A Minibinder on the Loops of an Acid Sugar Phosphatase

The target is an acid sugar phosphatase from Lactobacillaceae, possibly one domain of the full protein. The binder is a 77-residue helical minibinder. Every structure and every outcome below is a calculation, and nothing here has been tested at the bench.

Target sequence: MEHYAGYLIDLDGTIYQGKTQIPTAQAFMQRLIDSGQPYLFVTNNSTRTPADVAENLQQNHHVPTTAAHVYTTAIATADYLKRQAETNGQALTAYAIGEQGLRTALTNVGFTLVEDSSKTPTFVVVGLDRDVTYEKFVQAVLAIQHGAKFIATNLDTNIPNQRGMLPGAGAVVDFVRYATGIEPLAIGKPSTIIMEEALRKLALSATETVMVGDNLQTDIQAAVNAGMDSLMTLTGLSQPADIERLKIQPTHIVADLIEWQV
Starting design: MSEKYLAMNPEEQERFEELKEVAMGVIRFMFRQQGVEFTPEIEARVDAQLDDADLDGDEDFSANMESIYYEELRLAR

Co-folded model of the target and the binder:
């Protein structure tokens, strides 16, 4: 079956390659947008807001999308944790190591962000925080020791920058992991969590929806984990030889999204 | 040397040379993380691409690194 009711779509390597436009991916997105089929961009990128992502797509890649179509790990974390806390009868409380994007995502769904460990929050949420301090680590570590659940928005190791390869969210998470000896629950791809939350946002089932991506270990693996079909494009990171090596089988493979009818 | 480089004043040229050195290191690191050999052939192509890249500004720098990395990784396979 090559017709899907909705689409989950990766960005880097799929719709564009850094600064480089992929004109056929732009054309694919135009066909998808014109069709009216529901879609979301699902990204592990933790450094951009949905508005910034949409602006880049509009201005630099000519995709007439909106911030409402951007589903980040910060948003997925907030959605997932709210649902978990409500299901378990727990307070919507968190201690967050993270920047304004993560903090706003949590408060938008009703979380109270605690300032210290005087009362143990339900969750400790750790993402990239370029102004992190030893005291912030102390508060997170103590809360986890007292029973708060350890959540990581994503585990990216590095960020390219004019100064070099800077520490990514994973480095911040590892400080807390090392000090507690407790592994975090990670939200981003290849986790099923971000995929299931995205499907809920679209109001579609896994069998009605296809994951479009270029990366076997994140995009395609996330689809496999979530019981979704996948469409691997060869314009990005992974190539057919990697399928055998990694033992991760996409449902569909196209050299380029020009080959795909929506 | 690119025409863009030759049009720069000496201060701009020094800044560009510094950014280019950082950029080469970033791309080499990205290849290492992927487990793909950063051959002298790849390095030469990266060097040429960096000569024409806009390396000013954090977003332009990062986007250019990703573009060069993806293209060279595809060719290396």
């Amino acid at each position: 079956m090559e017709h899907y009711a909705g689409y989950l779509i990766d960005l880097d390597g799929t719709i564009y390659q850094g600064k480089t436009q992929i004109p056929t991916a732009q054309a694919f997105m135009q066909r998808l947008i014109d069709s009216g089929q529901p879609y979301l961009f699902v990204t592990n990128n933790s450094t951009r807001t949905p508005a910034d992502v949409a602006e880049n797509l509009q201005q630099n890649h000519h995709v007439p999308t909106t911030a409402a179509h951007v589903y980040t790990t910060a948003i997925a974390t907030a959605d997932y944790l709210k649902r978990q806390a409500e299901t378990n009868g727990q307070a919507l409380t968190a201690y967050a190591i993270g920047e304004q994007g993560l903090r706003t995502a949590l408060t938008n769904v009703g979380f109270t962000l605690v300032e210290d460990s005087s009362k143990t929050p339900t969750f400790v949420v750790v993402g990239l925080d370029r102004d992190v301090t030893y005291e912030k680590f102390v508060q997170a570590v103590l809360a986890i020791q007292h029973g708060a659940k350890f959540i990581a928005t994503n585990l990216d190791t590095n960020i390219p920058n004019q100064r070099g390869m800077l520490p990514g969210a994973g480095a911040v998470v590892d400080f807390v992991r090392y000090a507690t000896g407790i592994e975090p629950l990670a939200i981003g791809k290849p986790s099923t969590i971000i995929m299931e939350e995205a499907l809920r946002k679209l109001a579609l089932s896994a069998t009605e929806t296809v994951m479009v991506g270029d990366n076997l270990q994140t995009d395609i693996q996330a689809a496999v984990n979530a019981g979704m079909d996948s469409l691997m494009t060869l314009t990005g990171l992974s190539q057919p030889a990697d399928i055998e090596r990694l033992k991760i089988q996409p449902t569909h493979i196209v050299a380029d999204l020009i080959e795909w009818q929506v | 040397m690119s025409e863009k480089y030759l049009a720069m004043n000496p201060e701009e040229q020094e800044r560009f040379e510094e950014l280019k050195e950082v950029a080469m290191g970033v791309i080499r690191f990205m290849f290492r993380q992927q487990g793909v050999e950063f051959t002298p052939e790849i390095e030469a192509r990266v060097d040429a691409q960096l000569d024409d890249a806009d390396l000013d500004g954090d977003e332009d720098f990062s986007a250019n690194m990703e573009s060069i990395y993806y293209e060279e990784l595809r060719l290396a396979r």

Two binder helices do most of the touching. On helix 2, L19 and V22 pack on the target's Q162, V26 and M30 on its P160 and M165, and F29 on its N158 and M165, while Q33 hydrogen-bonds to T157 and N158. On helix 4, F61 covers the target's N161 and Q162, A63 lies against G18 and K19, S67 hydrogen-bonds around Q17 to T20, and Y70 packs on D12, G13 and the G236 loop. E66 sits near the target's D12, acid beside acid. In the loop before helix 4, the backbone of L55 hydrogen-bonds to Q162. At the C-terminal end, R77 reaches L237 and Q239.

1. What happens when helix 4 changes its charges through A63E/N64S/E66K? A63 packs on the target's G18 and K19, N64 only grazes K19, and E66 faces D12 with like charge. Prediction: the variant is superior by the score and becomes the template. E63 keeps its neighbors and adds a salt bridge with the target's R48, though it also lies near D12; K66 forms a salt bridge with D12. The likely reason is better charge matching, but the three substitutions are not separated.

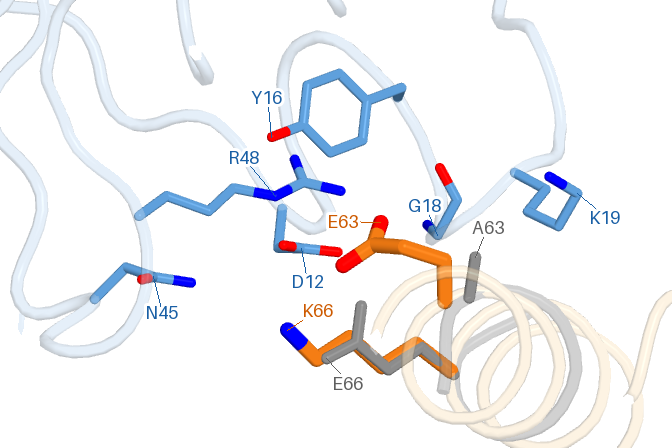
A63E and E66K near the target's D12, K19 and R48, with old side chains gray, new ones orange and target residues blue. Only one of the repeated predictions is pictured each time, with dashes for its possible hydrogen bonds; some don't hold up in repeat predictions, and the text doesn't count them.

2. Can the acid at 63 be shorter, with two helix 2 positions made polar? The variant is V22Q/F29S/E63D. V22 packs on the target's Q162 and R163, F29 on N158 and M165, and E63 pairs with R48. Prediction: this is expected to hurt, and the template stands. D63 keeps the salt bridge with R48, but Q22 loses R163 and S29 scarcely reaches M165. Lost nonpolar surface at 29 is a plausible cause, not an isolated one.

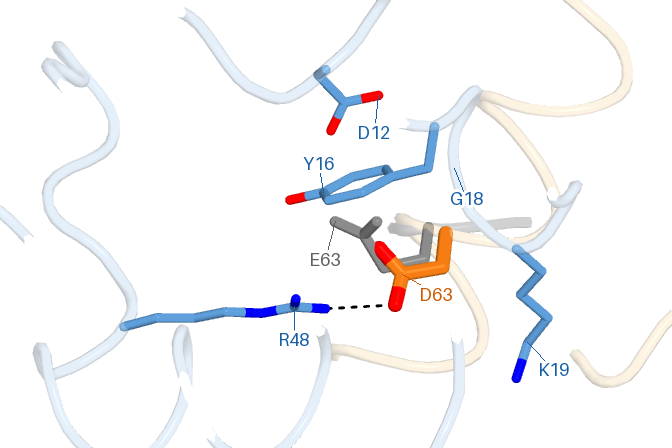
E63D beside the target's G18, K19 and R48.

3. Does helix 4 gain or lose from D58E/Y69F? D58 hydrogen-bonds to the target's N161, and Y69 packs on L237. Prediction: the variant is computed to be favorable, and both substitutions carry forward. E58 merely skims N161 and Q162, F69 still packs on L237, and the unchanged Y70 gains a hydrogen bond to D12. A less polar ring suits leucine, which may contribute, but the contacts do not settle which substitution matters.

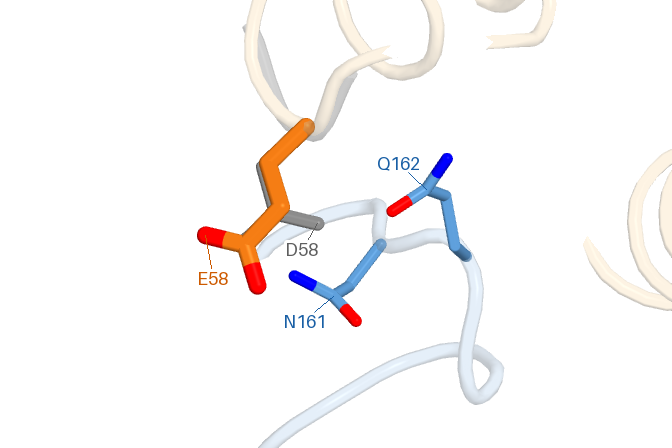
D58E near the target's N161 and Q162.

4. How much does M65 matter? The variant is Y5F/M65V. Y5, on helix 1, has no steady contact with the target, while M65 packs on P160. Prediction: the score is essentially level, so the template is kept. V65 loses P160, and F5 remains away from the interface. The smaller side chain probably reaches less far, at little computed cost in this pairing.

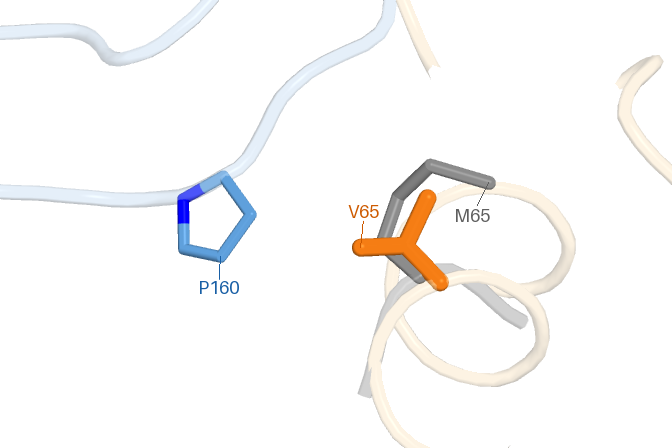
M65V near the target's P160.

5. Would threonine serve at 29, alongside changes at two other sites? In F29T/D54E/E58M, F29 packs on the target's N158 and M165, D54 packs on and pairs with K19, and E58 only brushes N161 and Q162. Prediction: the variant is inferior by the score and is set aside. T29 keeps M165 but loses N158, E54 preserves its salt bridge, and M58 touches no more than before. Reduced nonpolar contact at 29 is the likeliest clue, though the trio is not separated.

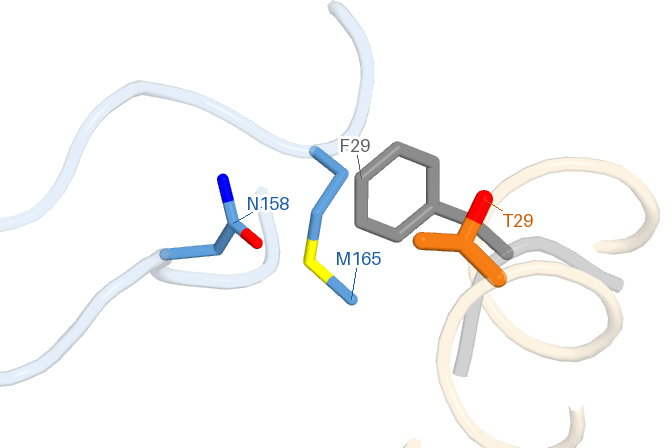
F29T near the target's N158 and M165.

6. Can substitutions mostly away from the target change the result? The variant is E21D/I42T/S62A. Neither E21 on helix 2 nor I42 on helix 3 has a steady target contact; S62, on helix 4, packs on P160. Prediction: the variant is expected to help, and all three substitutions join the template. A62 still packs on P160, while D21 and T42 stay clear of the target. The listed contacts do not explain the gain.

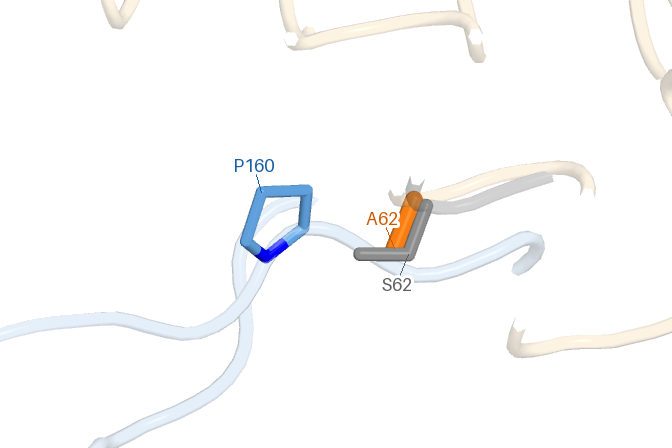
S62A against the target's P160.

7. What if the loop's acid becomes a large aromatic? The variant is L19S/D54W/G57N. L19 packs on the target's Q162, D54 packs on K19 and forms a salt bridge with it, and G57 grazes Q162. Prediction: the variant is computed to be strongly unfavorable, and the template remains. None of the three new side chains holds a steady target contact. Tryptophan cannot replace the acid's charge opposite lysine, which likely contributes, but L19S also costs contact.

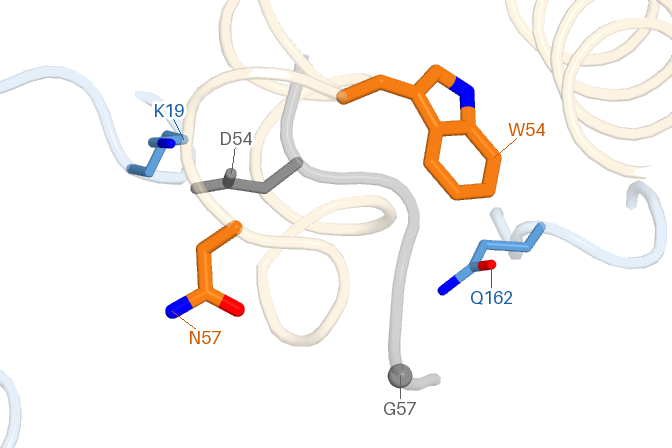
D54W and G57N near the target's K19 and Q162.

8. Could a base replace the acid at 63? The variant is V26L/E58V/E63R. V26 packs on the target's P160, G164 and M165, E58 barely meets N161 and Q162, and E63 pairs with R48. Prediction: by the score this is far inferior, so nothing carries forward. The model does not settle on a trustworthy placement for the binder, so new contacts cannot be read. Placing positive charge near the target's K19 and R48 is a reasonable suspect, but no more than that.

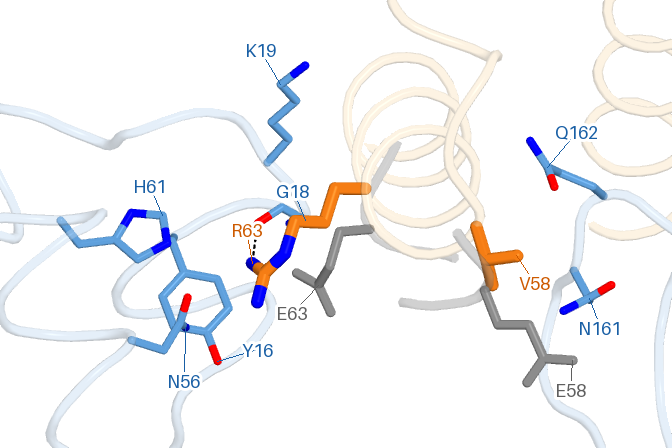
E63R and E58V in the region of the target's K19, N161 and Q162.

9. Is the charge at 63 needed, or only its bulk? In D60E/E63V/S64K, D60 forms a salt bridge with the target's K19, E63 pairs with R48, and S64 just touches K19. Prediction: the variant is expected to hurt badly, and the template is unchanged. V63 still packs on G18 and K19 but has no salt bridge, E60 only grazes K19, and K64 finds no steady contact. Lost charge pairing fits the result, with blame shared among the substitutions.

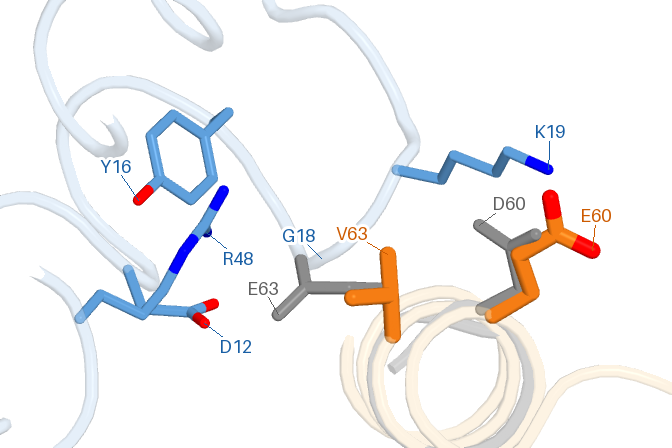
E63V and D60E near the target's G18, K19 and R48.

10. What follows if three charged positions change together, as E59M/E63R/K66L? E59 and E63 both pair with the target's R48, while K66 pairs with D12. Prediction: a steep loss is computed, and the template holds. M59 still packs on R48, R63 packs on K19 and N56 but lies near R48 with like charge, and L66 only skims D12. The removal of matched charges is the probable cause, although the three are not resolved.

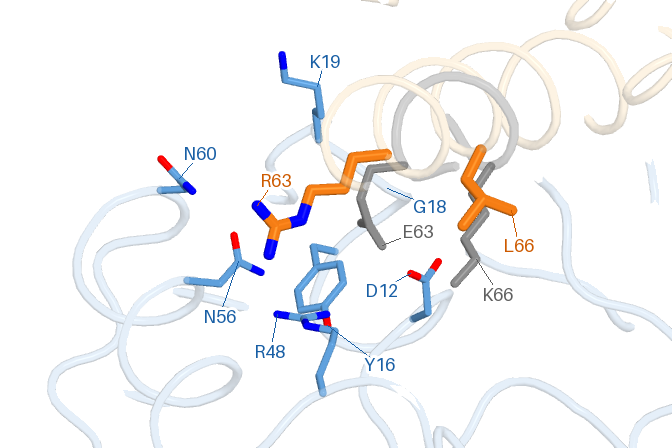
E63R and K66L near the target's D12, K19 and R48.

11. Might leucine at 63 fare differently? The variant is L55I/E63L/F69Y. The backbone of L55 hydrogen-bonds to the target's Q162, E63 pairs with R48, and F69 packs on L237. Prediction: the variant is far inferior by the score, so the template stays. I55 keeps its backbone hydrogen bond and Y69 keeps L237; L63 still packs on G18 and K19 but loses R48. That lost charge is the clearest change, though not proof of cause.

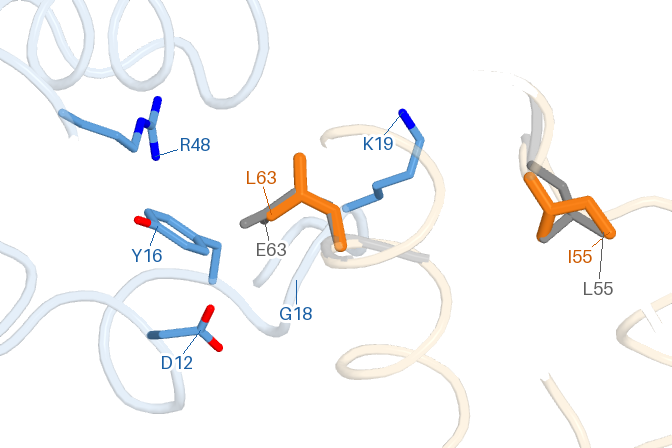
E63L and L55I near the target's G18, K19 and R48.

12. How large must residue 61 be? The variant is D56N/F61V. D56, in the loop, barely touches the target's Q162, while F61 packs on both N161 and Q162. Prediction: this is computed to be unfavorable, and neither substitution is kept. V61 holds Q162 but loses N161, N56 touches as lightly as before, and the backbone hydrogen bond from L55 disappears. The smaller, nonaromatic side chain plausibly covers less surface.

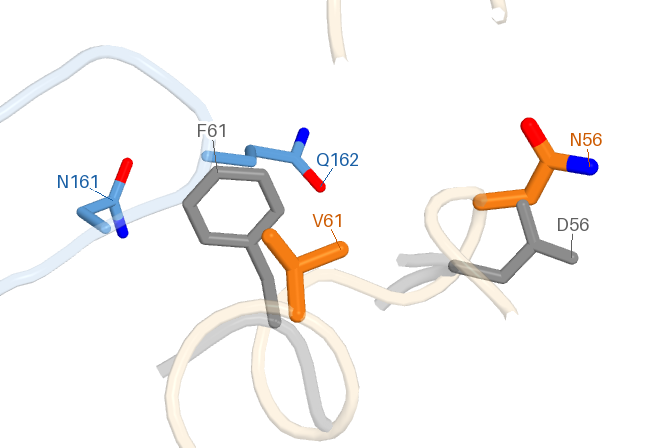
F61V and D56N near the target's N161 and Q162.

13. Can a positive charge at 70 make up for a lost ring? In Q33E/E59D/Y70R, Q33 hydrogen-bonds to the target's T157 and N158, E59 pairs with R48, and Y70 packs on D12, G13, Q17 and G236. Prediction: the variant is expected to hurt, so the template is retained. R70 gains a salt bridge with D12 but loses G13 and G236; E33 and D59 now touch only lightly. A new charge pair seems not to offset the contacts lost across the three sites.

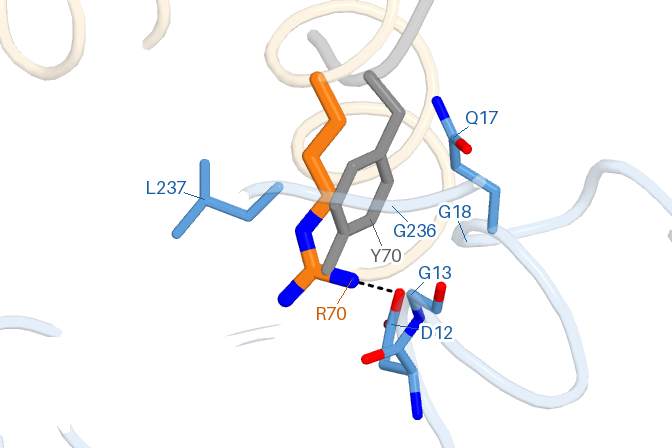
Y70R near the target's D12, G13 and G236.

14. Does a greasy side chain suit position 67? The variant is F29L/S67L. F29 packs on the target's N158 and M165, and S67 hydrogen-bonds to T20 and to the backbone of Q17, K19 and T20. Prediction: the variant falls far below the template, which stands. L29 keeps only M165, and L67 merely grazes Q17 and T20. Leucine's side chain cannot hydrogen-bond, a likely part of the loss, but F29L confounds the test.

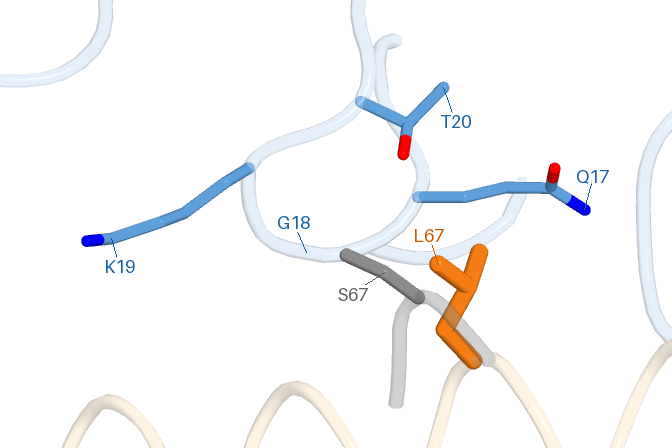
S67L near the target's Q17, K19 and T20.

15. What if the ring at 70 gives way to a small polar group? The variant is V22T/Y70N. V22 packs on the target's Q162 and R163, and Y70 on D12, G13, Q17 and G236. Prediction: a severe drop is computed, and both substitutions are dropped. T22 keeps both neighbors, but N70 only brushes D12, Q17 and L237, while Q34 and F69 lose their packing on L237. The missing aromatic surface is the likelier culprit.

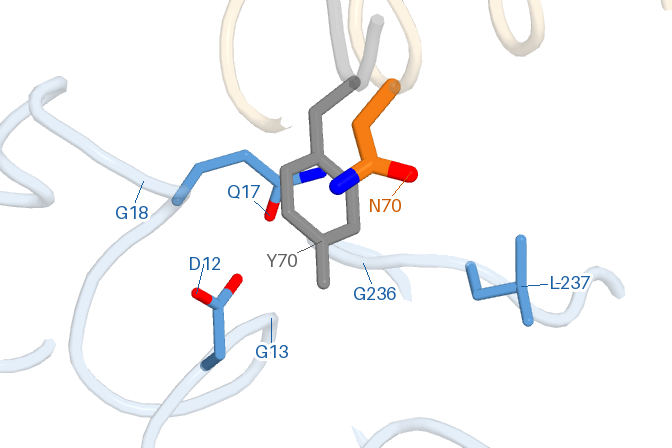
Y70N near the target's D12, G13 and G236.

16. Could a tryptophan at 60 work next to an arginine at 63? In D56N/D60W/E63R, D56 barely touches the target's Q162, D60 pairs with K19, and E63 pairs with R48. Prediction: the variant is much inferior by the score, and the template does not move. W60 packs on K19 without a salt bridge; R63 packs on G18 and K19 and hydrogen-bonds to N56, yet lies near R48 with like charge. Lost charge matching is again a fitting inference, not an isolated one.

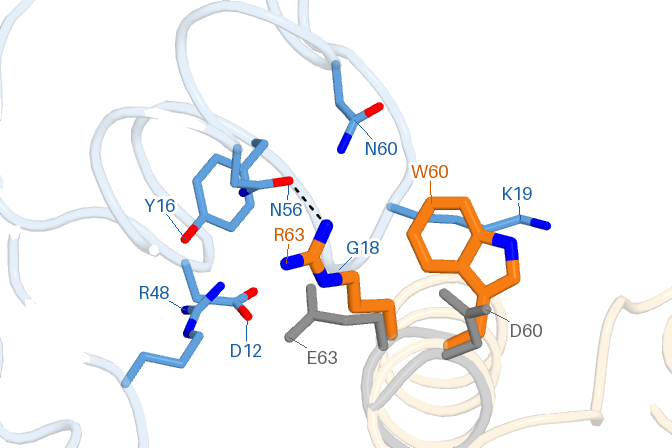
E63R and D60W near the target's K19, R48 and N56.

17. Is one base as good as another at 66? The variant is M30I/K66R/L73K. M30 lightly touches the target's P160 and M165, K66 pairs with D12, and L73 barely reaches L237. Prediction: the variant is computed to be unfavorable, and the template is kept. R66 retains the salt bridge, I30 packs on M165, and K73 packs on L237, but the hydrogen bond from R77 to the backbone of L237 is lost. The contacts offer no clear reason for the decline.

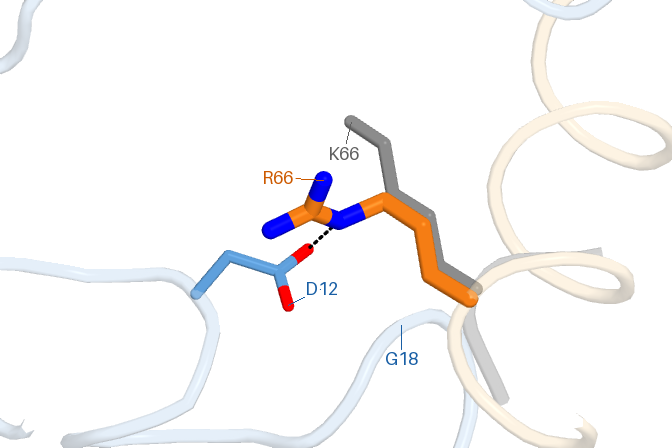
K66R near the target's D12 and G18.

The best design is therefore the template after D21, T42, E58, A62, E63, S64, K66 and F69 have been taken up. By the score it is far superior to the starting design, with a confident modelled interface.

Final design: MSEKYLAMNPEEQERFEELKDVAMGVIRFMFRQQGVEFTPETEARVDAQLDDADLDGEEDFAESMKSIFYEELRLAR

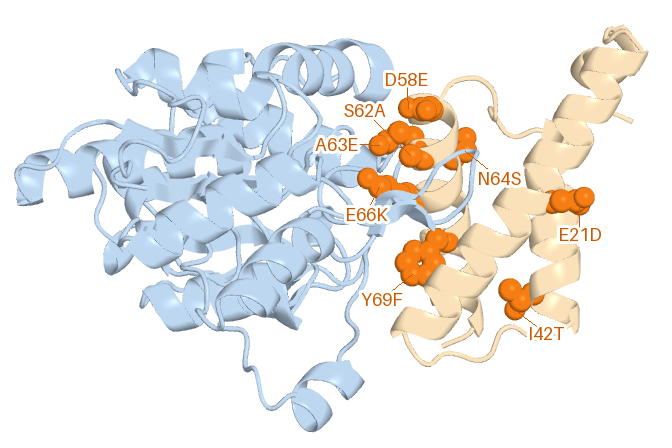
The whole final complex, with the target pale blue, the binder pale orange and the side chains that differ from the start as orange spheres.

What does this target want? The predictions favor charge matched to place. At binder position 63, glutamate suits the target's K19 and R48: every variant with arginine, valine or leucine there falls far behind, though always with other substitutions. Aspartate keeps the salt bridges, but its own test is clouded by changes on helix 2. Acids at 54, 59 and 60 also serve K19 and R48, while a base at 66 answers D12; lysine is the choice carried forward, and arginine remains unresolved.

Shape and polarity matter too. An aromatic at 70 is favored over arginine or asparagine, and phenylalanine at 29 over serine, threonine or leucine, with companion changes leaving some doubt. Phenylalanine at 61 covers N161 and Q162 better than valine. Serine at 67 supplies hydrogen bonds that leucine cannot. L19, V22 and V26 give helix 2 its nonpolar contacts, and Q33 adds hydrogen bonds. Position 65 looks more tolerant.

The predictions advise against positive charge beside K19 and R48, uncharged replacements for the paired acids, and small or polar replacements for the aromatics that pack on the target.